User: The target is pyocin activator protein PrtN: MNTAFLLMAKYNGTPIIPAQQVCDDFFPHLTLVKFLRKISDGQIPLPLVRIEASQKSAKGVHLQDLAEYLDARRSEAQREFQQMYG
The starting minibinder is: MSREEIKEKVLKEVEGESEAVKNLVRSAFEITKKANEPAGEYLEDLNDIMLNNKEQAQAIVPDEKLLEETMKFFKENKDTIEKIIKKTKELE

A model of the two together, with the target as the first chain:
Amino acid sequence: MNTAFLLMAKYNGTPIIPAQQVCDDFFPHLTLVKFLRKISDGQIPLPLVRIEASQKSAKGVHLQDLAEYLDARRSEAQREFQQMYG
Amino acid sequence: MSREEIKEKVLKEVEGESEAVKNLVRSAFEITKKANEPAGEYLEDLNDIMLNNKEQAQAIVPDEKLLEETMKFFKENKDTIEKIIKKTKELE
Repeated sequence: MNTAFLLMAKYNGTPIIPAQQVCDDFFPHLTLVKFLRKISDGQIPLPLVRIEASQKSAKGVHLQDLAEYLDARRSEAQREFQQMYG
Repeated sequence: MSREEIKEKVLKEVEGESEAVKNLVRSAFEITKKANEPAGEYLEDLNDIMLNNKEQAQAIVPDEKLLEETMKFFKENKDTIEKIIKKTKELE
């Protein structure tokens, strides 16, 4: 099952997810401010994306970028497991 | 010193300030309590975002009108907010 497809189902086909909602759902151990700091520091590689071209448009996380982030975390865990037992 | 004791001391420091300033302090301590984070670091990072990083500010406050009011608040109260940050970090 494709991660992006599962996220699309979770978010009812909304391709750009509000930053607060991503933080609540996937980073519940962080305040939104800390989540955003970790993004700017490069620790969480999730770009902020505007929904519209307007400079005043709300910012969120694109569903595909979140899917890639989660897949990368899975791949890293699998590599670490293989190093331990492989 | 307990988190509640630190909050009360910080609120006393800004006793003469607006309710908006006091509510910033109260919300910072409440939000960071749930996440078990230092309130001083949170306030420092939030202040930096609201003054210097509109992209992240837009992510924190999606409503355009409220965002403009919030950014104006941080700009107009810059000195007071910096004192709050300093005091909070000293007590933590």

Expert: All structures and binding effects here are model predictions, so experiments might show something different.

User: Is predicted binding worse or better with L46I in the binder?

Expert: Worse. L46, in the binder's third helix, rests against target V33, and the mutant has no reliably placed complex. Isoleucine branches nearer the backbone and may fit poorly here, though no contacts confirm that.

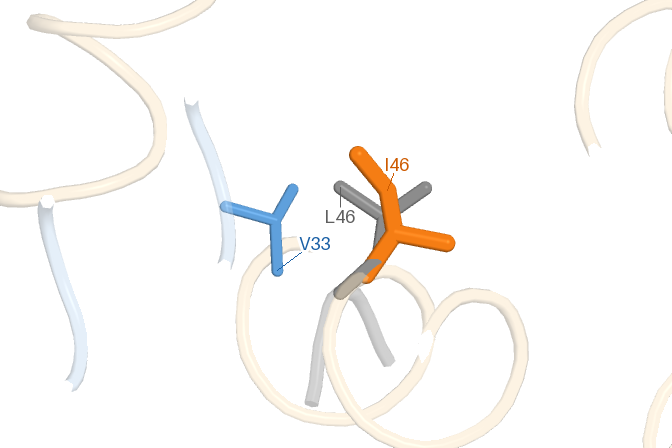
L46I beside target V33, with the old side chain gray, the new one orange and target residues blue. Dashes in these pictures mark polar contacts in a single prediction; the description keeps to bonds found in a majority of the models.

User: Sort Q56E with I60M by predicted binding: stronger, weaker or no change.

Expert: Essentially no change. In the fourth helix, E56 trades a hydrogen bond to target L36's backbone for one to S40 and a salt bridge with R37. M60 adds target V33 to its contacts with L32 and L36. But binder D45 loses its own bridge to R37, so gains and losses may cancel. The starting design stays.

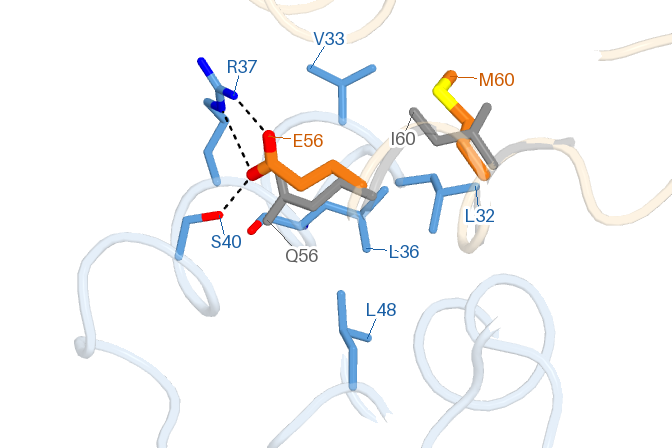
Q56E and I60M with target L32, V33, L36, R37 and S40.

User: Should I expect Y42M with P62S to leave binding intact, or change it?

Expert: Expect a large change for the worse, with no dependable docking. Y42, in the third helix, lies against target T31 and V33, while loop residue P62 only grazes target A58. Losing either the ring's packing or proline's rigidity could be responsible.

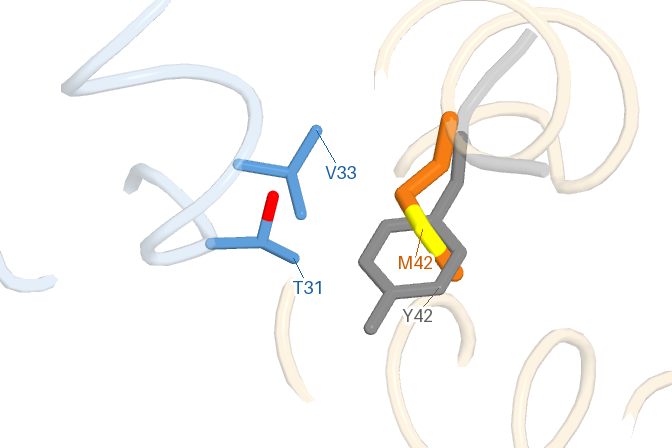
Y42M with target T31 and V33.

User: Is it true that A59L would leave predicted binding unaffected?

Expert: No, it drops. Binder A59 nestles against target L36 and L48. Leucine suits those neighbours chemically, but the mutant finds no convincing placement, so its shape may be the obstacle.

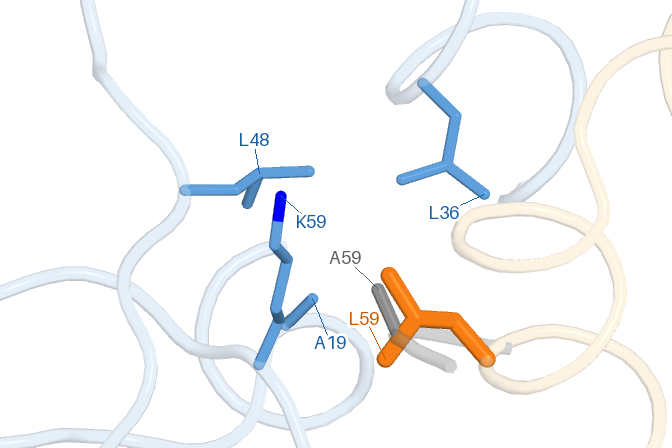
A59L among target A19, L36, L48 and K59.

User: Would swapping the running best for E37H with Q58V improve predicted binding?

Expert: No, it is a major setback, and the binding arrangement becomes uncertain. The binder's loop residue E37 hydrogen-bonds to target T31 and touches K34, while its Q58 bonds to the backbone of target Q55 and S57. Valine's side chain cannot hydrogen-bond, and histidine changes both shape and charge. Either could matter.

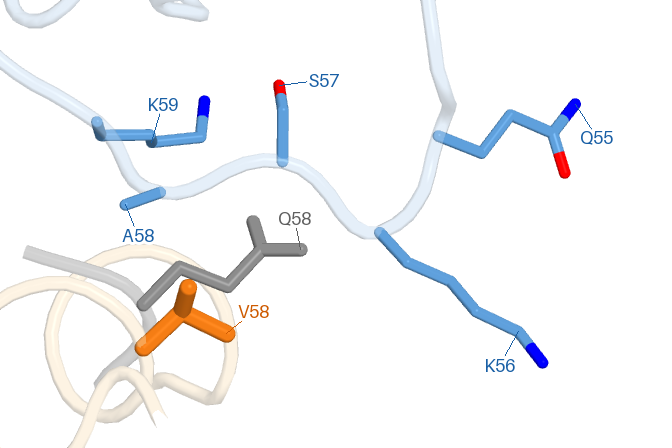
Q58V beside the target loop from Q55 to K59.

User: Is modelled binding worse or better with A35W and E37R?

Expert: Much worse, without a trustworthy complex. A35, ending the second helix, skims target H29, L30 and T31, where tryptophan may be too bulky. Arginine at binder position 37 could also repel target K34.

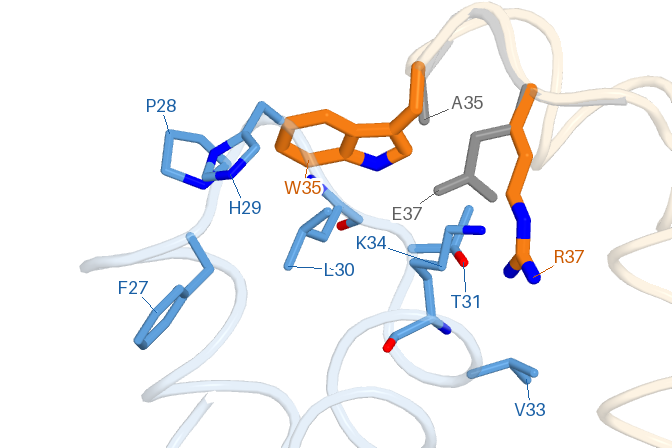
A35W and E37R laid onto the earlier design's pose, near target H29, L30, T31 and K34.

User: Which predicted bin fits I49M with K54F: stronger, weaker or no change?

Expert: Stronger, and this mutant becomes the running best. I49, in the third helix, hardly reaches target V33 and L36, whereas the longer methionine settles against both and R37. F54 brushes target Q55 and K56, where the lysine had no lasting contact. Binder E37 and Q56 also gain hydrogen bonds. Fuller packing plausibly helps, though neither substitution is isolated.

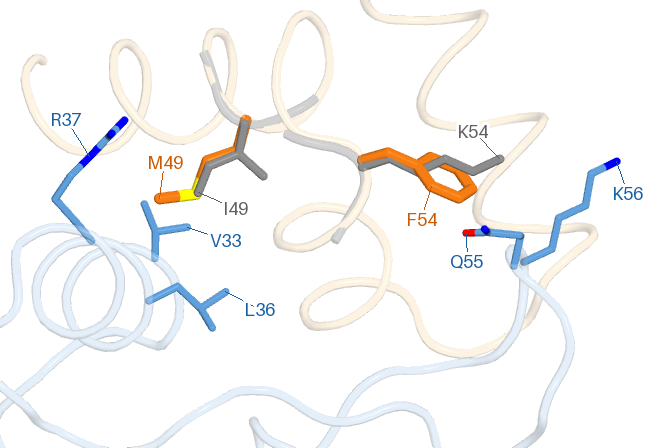
I49M and K54F with target V33, L36, R37, Q55 and K56.

User: Should I expect I31Q, K34R and A35Q together to leave binding intact?

Expert: Yes, expect it to stay about level. In the second helix, R34 and Q35 gain hydrogen bonds to the backbone of target P28 and L30, respectively, and pack along that loop. But Q31 loosens the contact with target T31, and binder E37 loses its bond to T31's backbone. These may offset each other, and none is carried forward.

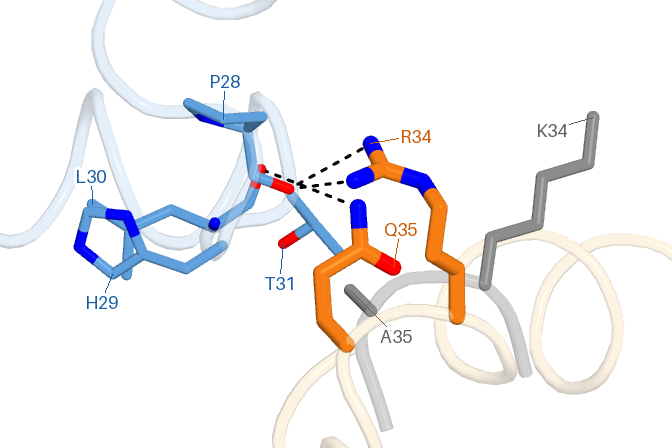
K34R and A35Q with target P28, H29, L30 and T31.

User: Is it true that E37Q, Q56I and Q58N together would leave binding unaffected?

Expert: No, it is predicted to drop. Q37 still bonds to target T31, but no longer to its backbone. I56 touches target L36 but gives up hydrogen bonds to L36 and S40. The shorter N58 bonds to target R50 instead of the backbone from Q55 to S57. The lost backbone bonds are a plausible cause.

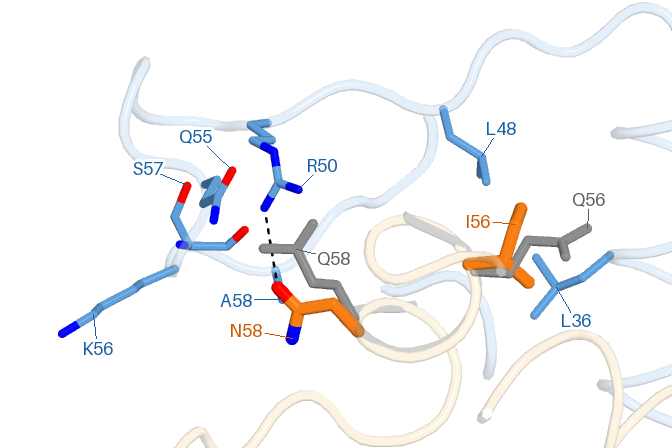
Q56I and Q58N with target L36, R50, Q55, K56 and S57.

User: Would swapping the running best for M49S improve predicted binding?

Expert: No, it is a severe setback. Serine hydrogen-bonds to target R37 but gives up methionine's packing on V33, L36 and R37. This lone substitution suggests that covering the hydrophobic patch is worth far more than that polar contact.

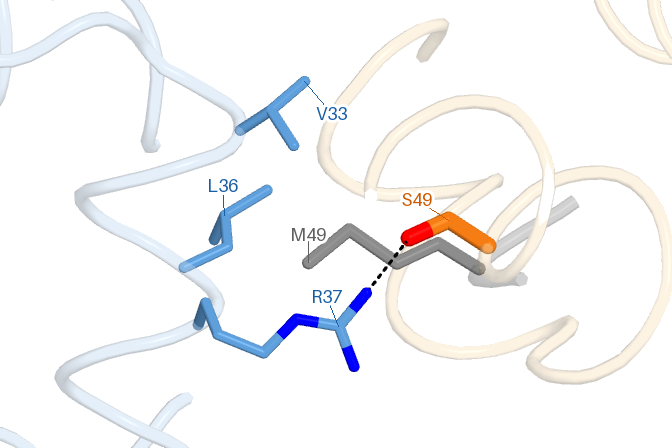
M49S with target V33, L36 and R37.

User: Is predicted binding worse or better with I31F and Y42F?

Expert: Worse. F31 only grazes target T31, which isoleucine sat against. F42 keeps tyrosine's contacts with target T31 and V33. Looser packing or the missing hydroxyl may contribute, but the contacts explain little.

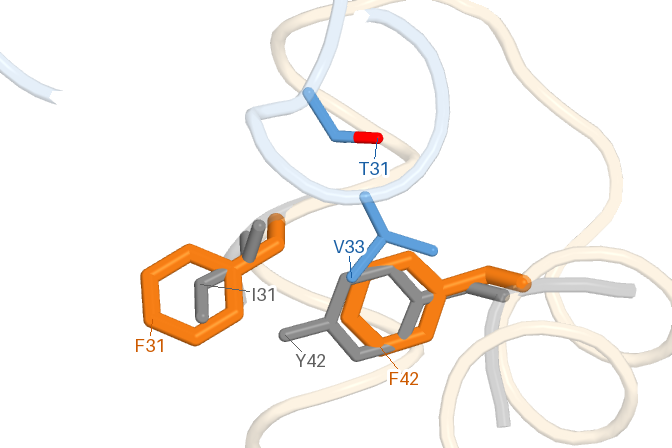
I31F and Y42F with target T31 and V33.

User: Sort E41Q with Q58K by predicted binding: stronger, weaker or no change.

Expert: Weaker. Neutralizing E41 in the third helix removes its salt bridge with target K34. K58 brings a positive charge near target R50 and keeps only the Q55 part of glutamine's backbone bonding. Both seem ill suited to this positively charged surface.

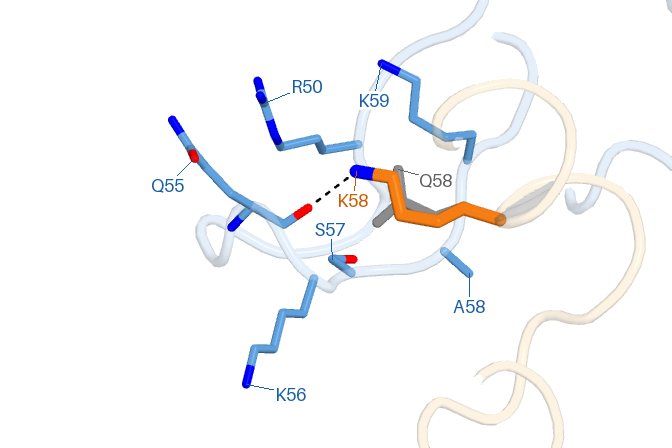
Q58K with target R50 and the loop from Q55 to K59.

User: Should I expect A35Q, N47Q and A59I together to leave binding intact, or change it?

Expert: Expect a large change for the better, making this the running best. Q35 lies along target H29, L30 and T31 and bonds to P28's backbone. I59 reaches target L32 and K59 as well as L36, the alanine's partner. Binder position 47 has no persistent contact either way. Some contacts go, including binder L46's with target V33.

The added packing probably helps, but no substitution earns sole credit: Q35 also appears in a neutral mutant. Leucine's earlier loss at position 59 suggests that shape or the surrounding sequence matters there.

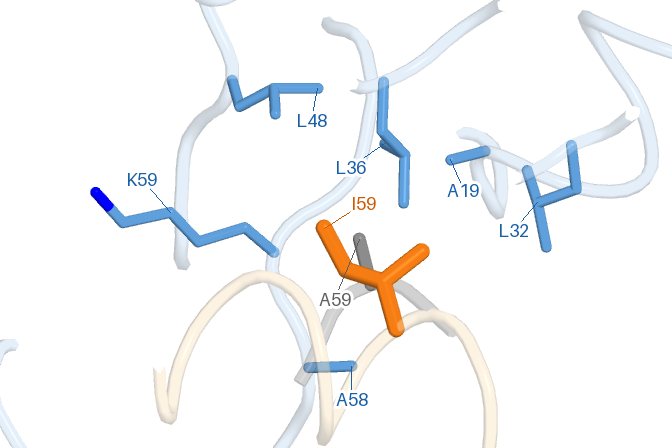
A59I among target L32, L36, L48 and K59.

User: Is it true that Q35M, E55D and I60R together would leave predicted binding unaffected?

Expert: No, it falls sharply, leaving no reliable docking. Methionine cannot make Q35's hydrogen bond to target P28. Aspartate shortens the acid that pairs with target K59. Arginine puts a charge where I60 meets target V33 and L36, which is probably costly, but the effects are not separated.

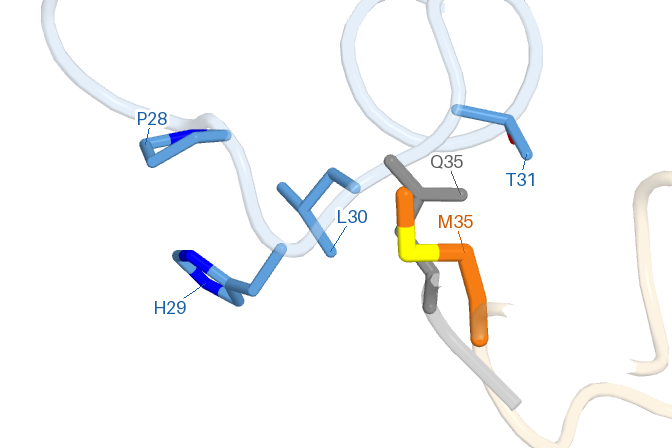
Q35M with target P28, H29, L30 and T31.

User: Would swapping the running best for Q56N with I59E improve predicted binding?

Expert: No, it is a large step back. N56 bonds to target S40, which the glutamine now only brushes. E59 bonds to target K59's backbone but loses L32, and binder F54, E55 and Q58 lose packing too. A charge beside target L36 is the likelier problem.

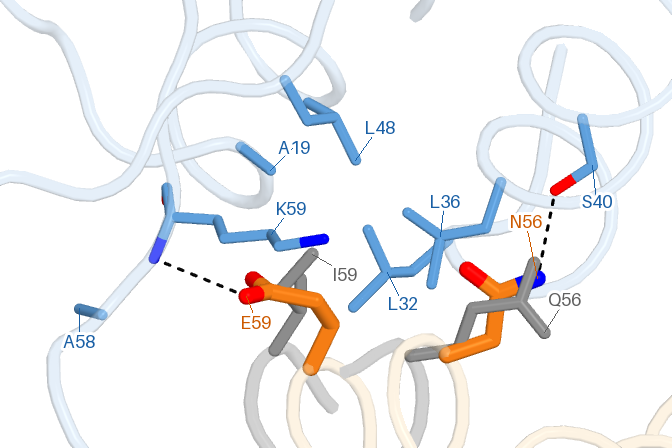
Q56N and I59E with target L32, L36, S40 and K59.

User: Is modelled binding worse or better with D45Q and Q58Y?

Expert: Far worse. Q45 still touches target R37 but lacks aspartate's salt bridge. Y58 leans on target K56, abandoning glutamine's hydrogen bonds to R50 and the Q55 backbone. Packing apparently cannot replace these polar contacts, although their separate shares are unknown.

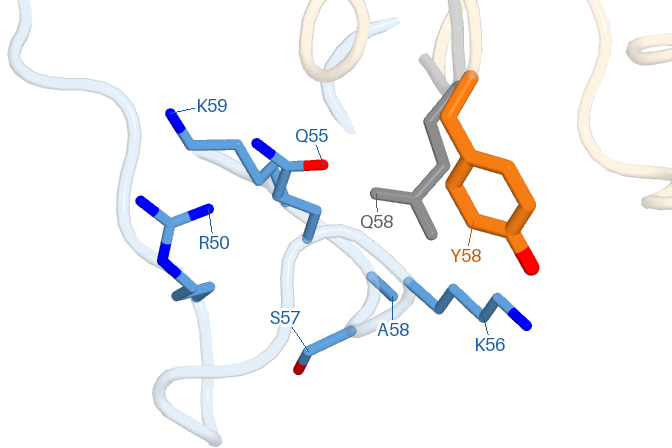
Q58Y with target R50, Q55, K56 and A58.

User: Which predicted bin fits E55D alone: stronger, weaker or no change?

Expert: Stronger, so it is kept. In the fourth helix, D55 retains the packing and salt bridge with target K59 and adds a bridge to R50. The shorter acid seems better placed between them. This also points to Q35M or I60R as the cause of the earlier loss that included E55D.

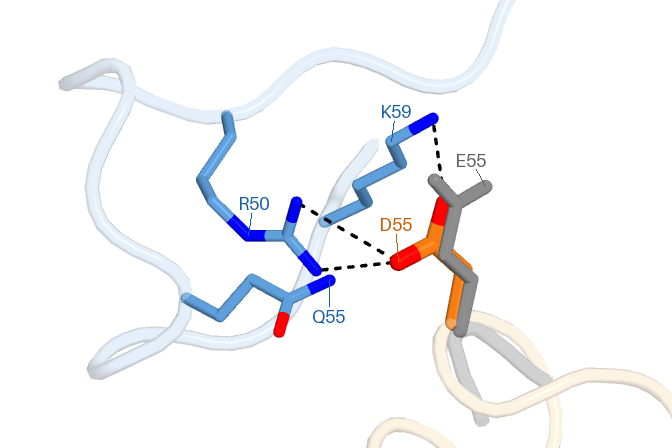
E55D with target R50, Q55 and K59.

User: Which design is best overall, and what does this target want?

Expert: The best carries A35Q, N47Q, I49M, K54F, E55D and A59I, and is predicted to bind far better than the start, with a confidently modelled interface: MSREEIKEKVLKEVEGESEAVKNLVRSAFEITKKQNEPAGEYLEDLQDMMLNNFDQAQIIVPDEKLLEETMKFFKENKDTIEKIIKKTKELE

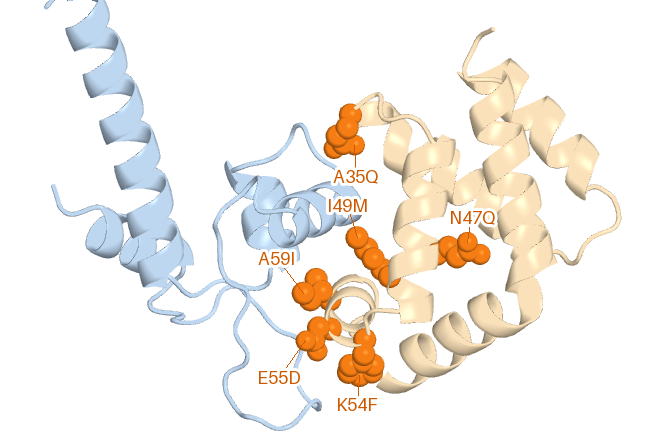
The final complex, with the target pale blue, the binder pale orange and side chains that differ from the start as orange spheres.

The predictions favor a hydrophobic center, with binder M49, I59 and I60 covering target L32, V33 and L36, and Y42 against V33. Around it they favor acids facing the target's positive charges: E41 for K34, D45 and D48 for R37, and D55 for R50 and K59. Hydrogen-bonding side chains hold the loops, with binder Q35 and E37 reaching target P28 and T31, and binder Q58 reaching target R50 and Q55.

They disfavor serine at binder position 49 and, in the starting sequence, isoleucine at 46 or leucine at 59. On the less direct evidence of combined substitutions, they also argue against charges at 59 or 60, neutralizing the acids, and replacing E37 or Q58, especially with a positive side chain.